An aspartate in a loop of the target lay against a tryptophan from the binder's framework, an acidic side chain next to a broad aromatic ring. It belonged to a nuclear transport factor 2 family protein from Burkholderia cenocepacia, and the binder was a nanobody. Every structure and every change in binding described here came from a computer model, and none was measured.

Target sequence: MDVGVMDKIEIHELCARSYLSVDHGDAWGFARKFTEDGVFIFQQKEYAGPEEICKFLEKYVVYERGYDDRHLITNHIVEPHLVGARSRFHVAKVNSSGDYTNIMVASAECLIRKNHDGWYFVRFKLI

Starting nanobody: EVQLVESGGGLVQAGGSLRLSCVASGIDVSSSFLAWYRQPPGNERDWVATIRPERIKYADSVKGRFTVSRDNAKNTLYLQMNSLEPEDTATYYCWDARNDIWGQGTLVTVSS

Computed backbone of the complex, before any changes:
């Protein structure tokens, strides 16, 4: 499959909107961006489909209540893949409280499929 | 290293049945997140079914006709395809979601 400039822009938007959803405590906003067969992989556990992913993220968001976390996507590469596109990037979770700023960095590997109404995650692995 | 090898494809008449195999090495099928995908001629790969230790999910287009199972002793994943239709013609692949590893595929042709 070929991945054009507009596809890359749309995929960058998808990833950004996904983390904006997380930052705003919108678990479904993140989860609904996955296909029915889509899998989110975090700390060697798999969450399959939007319902499971949403339930996991709801717990994560509740646990993080009271923090002003921001996720920043950097070094974002999009390339062709057998299911559509492959996206790789770094995510920095930034939290500022008082005089301190905490930064934690993870790597993301995503497989993304184009449906009639946009791009959706088939696989999202956070390392 | 993880490897997946599909087999069992062939030519079958509409209404017929076929069983595909995916032999795994480097992972344990009993505890893995595995899936079947298919690629119709000239199209992208489409999801068929997913198997996890605790449940199996099927695409709507194959529900009731296809069954996924595994033989843990042979470290093998199966796709039993019944009531085959010409629209089921595709190359079938197994996929290891955690490692993002695909097999080479096995061709299924359903003639009318």
């Amino acid at each position: 499959m070929d991945v054009g400039v507009m596809d890359k822009i749309e995929i960058h938007e998808l990833c950004a909107r996904s983390y904006l959803s997380v930052d705003h405590g919108d678990a479904w906003g993140f989860a609904r961006k996955f296909t029915e067969d889509g899998v989110f992989i975090f700390q060697q556990k798999e969450y399959a489909g939007p319902e499971e992913i949403c339930k996991f993220l709801e717990k994560y968001v509740v646990y993080e209540r009271g923090y002003d976390d921001r996720h920043l996507i950097t070094n974002h590469i999009v390339e062709p893949h057998l299911v559509g596109a492959r996206s790789r990037f770094h995510v920095a979770k930034v939290n500022s409280s008082g005089d301190y700023t905490n930064i934690m960095v993870a790597s993301a590997e995503c497989l993304i499929r184009k449906n009639h109404d946009g791009w959706y995650f088939v696989r999202f692995k956070l390392i | 290293e993880v490897q997946l090898v599909e087999s069992g494809g062939g030519l079958v008449q509409a209404g017929g049945s076929l069983r595909l195999s995916c032999v795994a090495s480097g992972i344990d099928v009993s505890s893995s997140f595995l899936a079947w995908y298919r690629q119709p001629p000239g199209n992208e790969r489409d999801w068929v079914a997913t198997i996890r230790p605790e449940r199996i999910k099927y695409a709507d287009s194959v529900k009731g006709r296809f069954t996924v199972s595994r033989d843990n002793a042979k470290n093998t994943l199966y796709l039993q395809m019944n009531s085959l239709e010409p629209e089921d013609t595709a190359t079938y692949y197994c996929w290891d979601a955690r490692n993002d590893i695909w097999g080479q595929g096995t061709l299924v042709t359903v003639s009318s």

Residues are numbered sequentially along each chain, without an antibody numbering scheme. That aspartate was the target's D37, and the tryptophan was the binder's W47. Nearby, F33 of CDR1 rested on target V39, E46 and A48, while R52 and R55 of CDR2 formed salt bridges with target E52. CDR3 gathered around target R123, and the framework reached target M1, L82, V83 and R113. The starting nanobody served as the current lead until a design improved on it.

The first design combined S30E in CDR1 with K57V in CDR2, and predicted affinity increased. Position 30 had no lasting contact with the target before or after. K57 had hydrogen-bonded to the backbone of target E36, whereas valine lay against that residue. The whole pose also moved: framework Y37 gained contact with target V83 and a hydrogen bond to R113, and binder W47 reached R113 too. Binder R52 lost its salt bridge to E52, W95 left R123, and R98 lost a backbone hydrogen bond to K125. The new seating may have mattered, but neither mutation could be credited alone. Both were carried forward in the current lead.

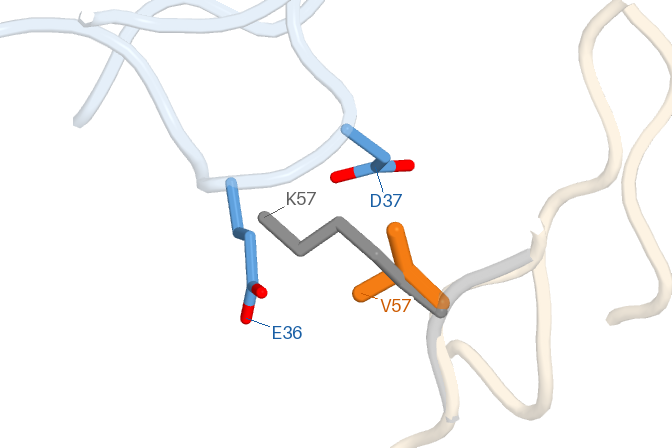
K57V near target E36 and D37, with the old binder laid onto the new pose; the old side chain is gray, the new one orange and target residues blue. Dashes in these pictures mark polar contacts in a single prediction; the text follows the consensus of the predictions, so the two can differ.

A97I, in CDR3, was expected to hurt binding. The backbone hydrogen bond to target R123 survived, and isoleucine added side-chain contact with that arginine. The contacts did not explain the loss, though a bulky, branched residue may have suited the loop less well than alanine. A97 stayed.

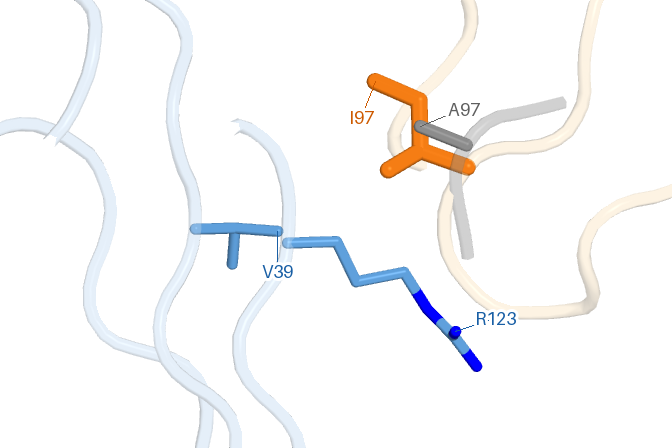
A97I beside target V39 and R123.

With W95F, also in CDR3, the modelled interaction got much weaker. Tryptophan had covered a hydrophobic patch of target V83, L111 and V122, of which phenylalanine reached only V83. Elsewhere, binder F33 lost V39 and W47 lost D37. New polar contacts from binder R52 to target E36 and E51 did not compensate. The larger ring system was probably needed to span the patch, and it was kept.

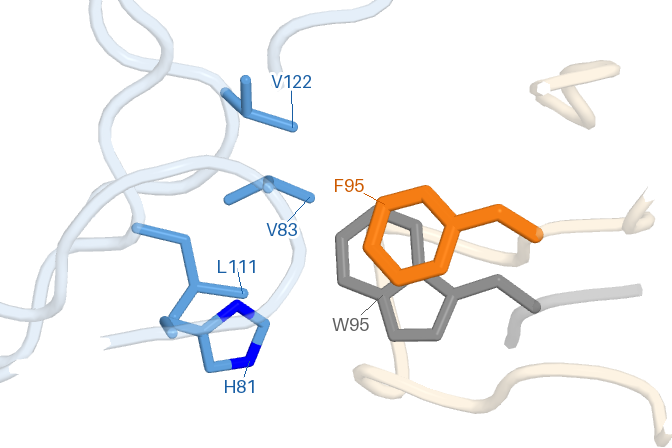
W95F with target H81, V83, L111 and V122.

Pairing A97W with D100N in CDR3 brought a large predicted loss. The model could no longer place the binder reliably, so no new contacts could be read. In the current lead, A97 made its backbone hydrogen bond to target R123, while D100 lay against and hydrogen-bonded to H81 and formed a salt bridge with R86. Added bulk, lost charge or both could have been responsible, and the pair was dropped.

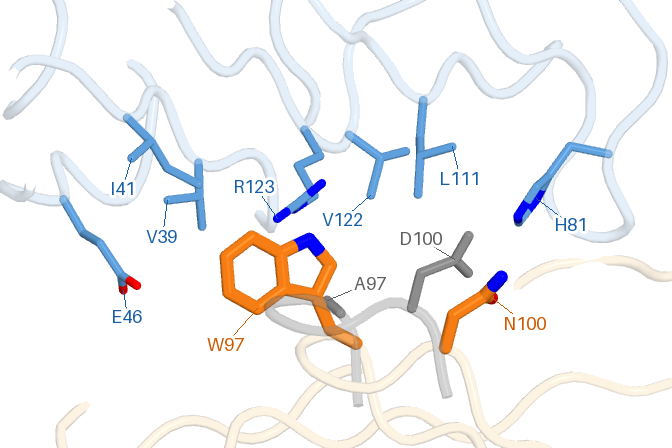
A97W and D100N among target V39, I41, E46, H81, L111, V122 and R123.

F33I, in CDR1, was predicted to destabilize the complex severely. Phenylalanine had rested on target V39 and A48, and with isoleucine the binding position became uncertain. Both side chains are hydrophobic, so the result suggested that shape mattered here: isoleucine branches close to the backbone and has no flat face. The current lead was unchanged.

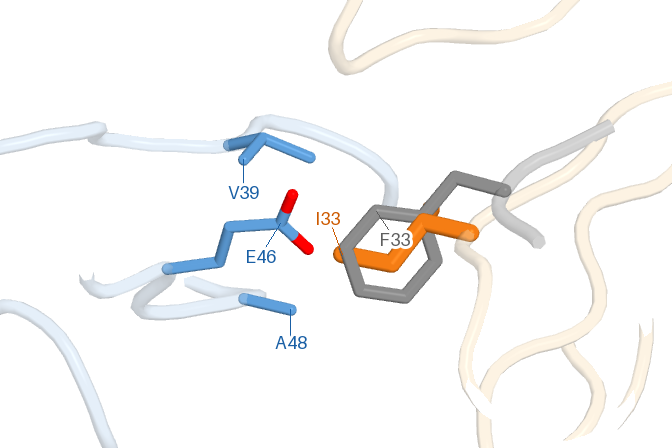
F33I near target V39, E46 and A48.

Predicted affinity fell sharply with V57M in CDR2. Methionine kept valine's contact with target E36 and extended to D37, so no missing contact accounted for the result. A long, flexible side chain may have fitted poorly against this acidic loop. Valine remained.

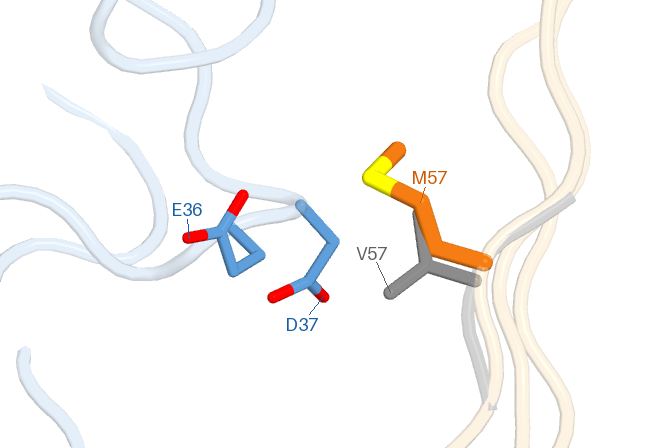
V57M beside target E36 and D37.

The next design joined V57I to D100N and was expected to hurt binding greatly. It gave no dependable pose. Isoleucine added a carbon to the valine touching target E36, while asparagine removed the charge that binder D100 had offered to R86. D100N had now featured in two large predicted losses, which made it a suspect, but each time it had come with another mutation. Neither change was retained.

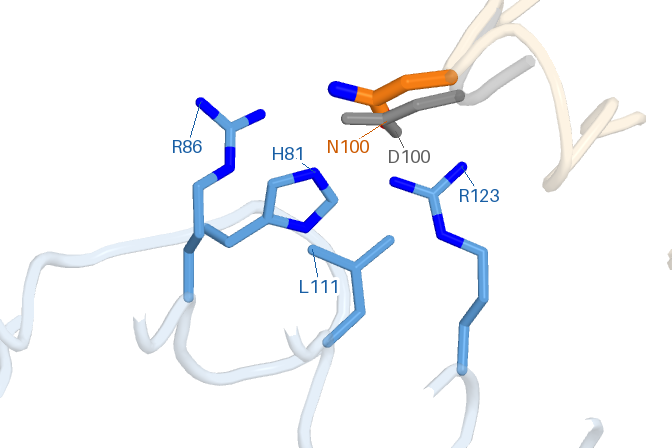
D100N near target H81, R86, L111 and R123, with the variant laid onto the earlier design's pose.

F33V made the modelled interaction far weaker. Valine still touched target V39 but no longer A48. In CDR3, W95 lost contact with target V83 and D100 no longer lay against H81, although R98 gained a hydrogen bond to the backbone of Q44. A small branched residue in CDR1 seemed to unsettle other parts of the interface, and the mutation was discarded.

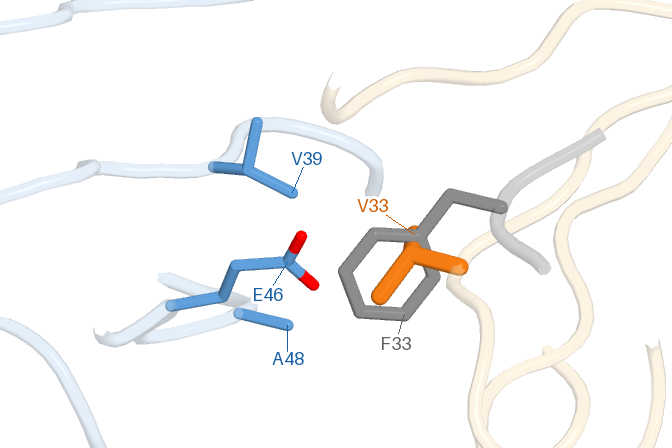
F33V with target V39, E46 and A48.

For F33N together with V57N, the outcome was a steep predicted loss. Small polar amides replaced both the ring on target V39 and A48 and the valine against E36, and the model settled on no clear arrangement. Poorer packing at either site was plausible, but the two effects could not be separated. The current lead stood.

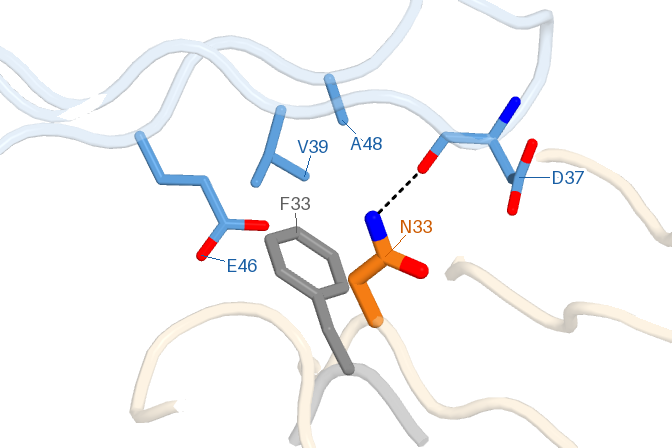
F33N near target D37, V39, E46 and A48.

T50Y, in CDR2, was predicted to destabilize the complex strongly. Threonine had sat against target D37 and hydrogen-bonded to it; with tyrosine, the pose could not be trusted. Tyrosine also has a hydroxyl, but carries it at the far end of a ring, probably too far out to serve the same aspartate. T50 was retained.

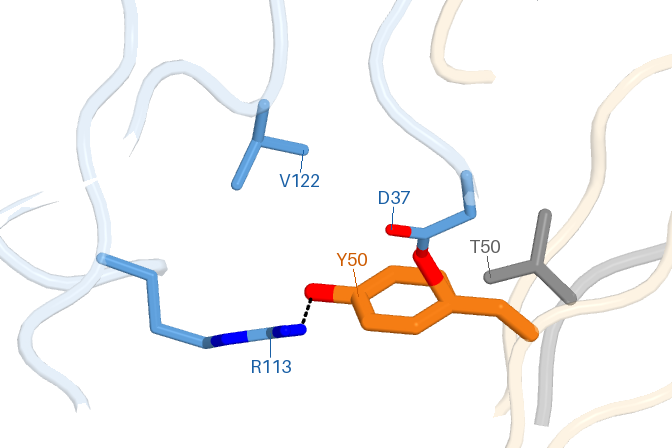
T50Y with target D37, R113 and V122.

W95S lowered predicted affinity by a wide margin. No reliable complex emerged once serine replaced the tryptophan covering target V83, L111 and V122. Together with W95F, this supported the inference that the patch needed a large nonpolar surface, and tryptophan stayed.

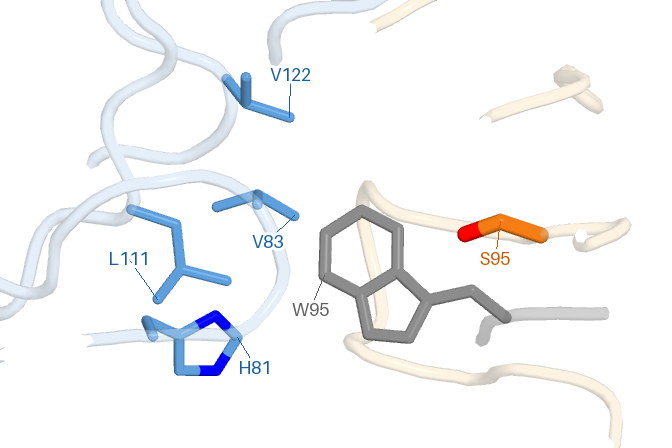
W95S near target H81, V83, L111 and V122.

F33L was expected to hurt binding, though less than isoleucine or valine had at this position. Leucine held on to target V39 and gave up A48. Its branch lies farther from the backbone, which may have made it a closer stand-in for a ring, but it was not adopted.

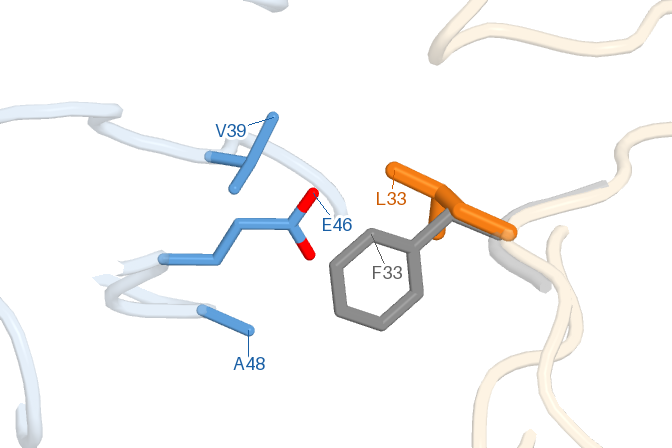
F33L beside target V39, E46 and A48.

F33H produced a predicted gain. Histidine touched target V39 and lost A48, just as leucine and valine had, so the contacts alone did not explain the difference. What histidine shared with phenylalanine was a flat aromatic ring, and its greater polarity may have suited a surface with charged residues nearby. This design became the current lead, carrying H33 along with E30 and V57.

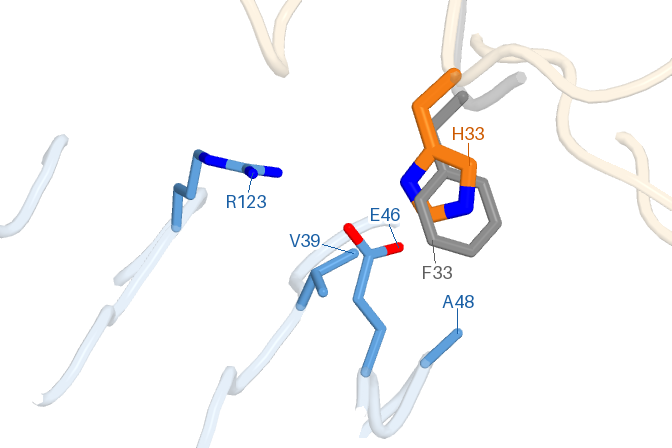
F33H among target V39, E46, A48 and R123.

R52F, in CDR2, was predicted to stabilize the complex. Arginine, whose salt bridge had disappeared in the first design, had been resting on target A48. Phenylalanine kept that contact and extended it to D37 and V39. The salt bridge from binder D100 to target R86, seen in an earlier lead, was also regained. A ring probably covered this partly nonpolar surface better than a flexible, charged side chain did. F52 joined the current lead.

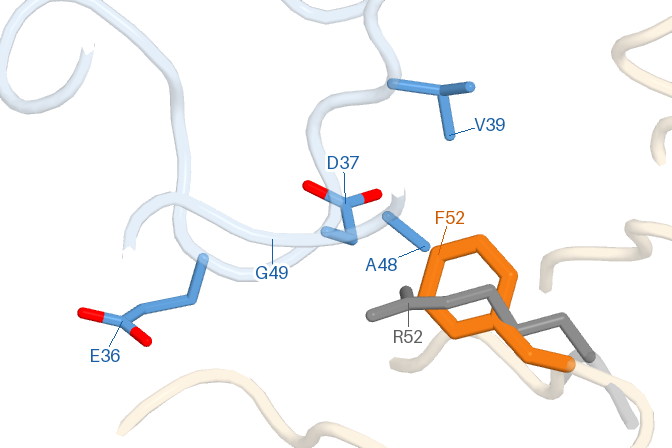
R52F with target E36, D37, V39, A48 and G49.

With T50N, predicted affinity decreased steeply. Threonine's close contact and hydrogen bond with target D37 gave way to an unresolved pose. Asparagine can donate hydrogen bonds too, so polarity alone seemed insufficient, and threonine's compact shape probably counted as well. The mutation was set aside.

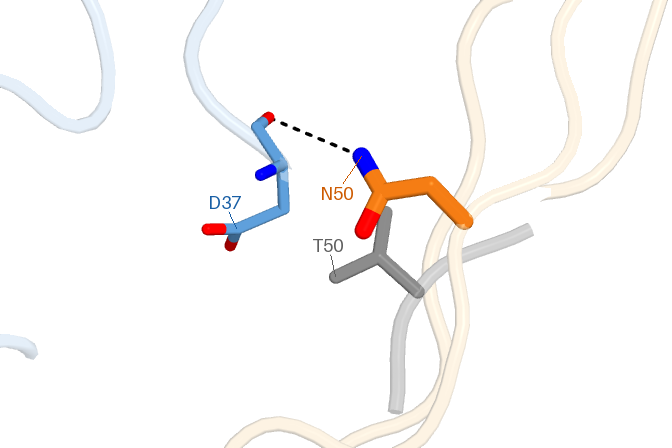
T50N beside target D37.

D100H led to a large predicted loss. Aspartate had engaged target H81 and paired with R86, while the histidine design could not be positioned with any certainty. Here position 100 changed alone, which showed its sensitivity more directly than the D100N pairs had. A small, negatively charged side chain appeared to suit those two target residues, and D100 was kept.

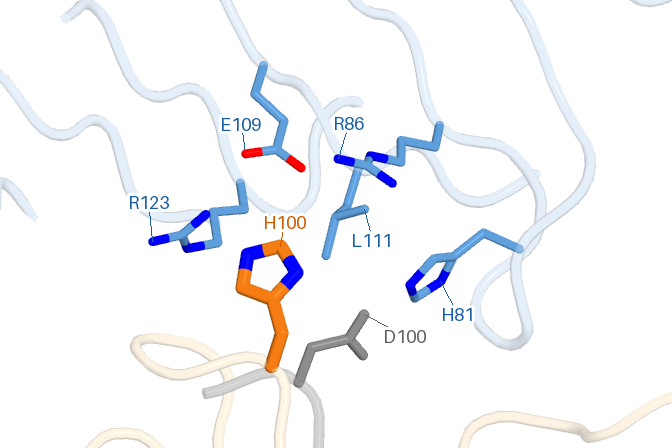
D100H near target H81, R86, E109, L111 and R123.

T50K was expected to hurt binding badly. Lysine might in principle have paired with target D37, replacing threonine's hydrogen bond, but no credible pose was found. Like tyrosine and asparagine, it was larger than threonine, and its charge may also have been unwelcome near target R113. The current lead remained as it was.

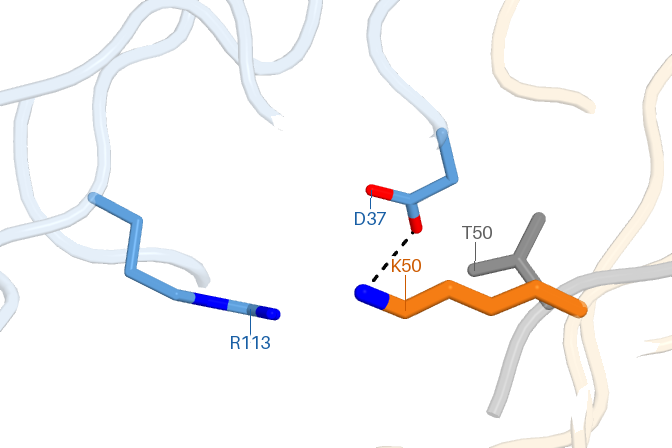
T50K with target D37 and R113.

The best design overall was the one that added R52F, carrying S30E, F33H, R52F and K57V in all. Its predicted binding was far stronger than that of the starting nanobody, and its interface was modelled with confidence.

Final nanobody: EVQLVESGGGLVQAGGSLRLSCVASGIDVESSHLAWYRQPPGNERDWVATIFPERIVYADSVKGRFTVSRDNAKNTLYLQMNSLEPEDTATYYCWDARNDIWGQGTLVTVSS

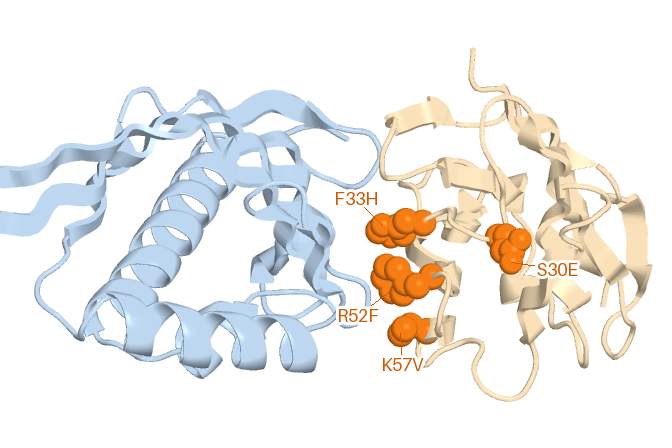
The whole final complex, with the target pale blue, the binder pale orange and the side chains that differ from the start as orange spheres.

Taken together, the predictions favored a binder that covered the target's nonpolar patches with rings and met its charged residues with short polar side chains. Target V83, L111 and V122 were best served by tryptophan at binder position 95, with framework Y37 and W102 also against V83. The surface around target V39 and A48 favored histidine at 33 and phenylalanine at 52. Threonine at 50 suited target D37, supported by W47, and aspartate at 100 suited H81 and R86. Valine at 57 was preferred to methionine beside target E36, and alanine at 97 to isoleucine beside R123. E30 made no steady contact, and its own contribution remained unknown.

The predictions argued against shrinking W95, putting aliphatic side chains at 33, enlarging positions 50, 57 or 97, and giving up the aspartate at 100. Extra contact was no guarantee of a predicted gain, as A97I and V57M showed; the size and shape of the side chain appeared to matter more.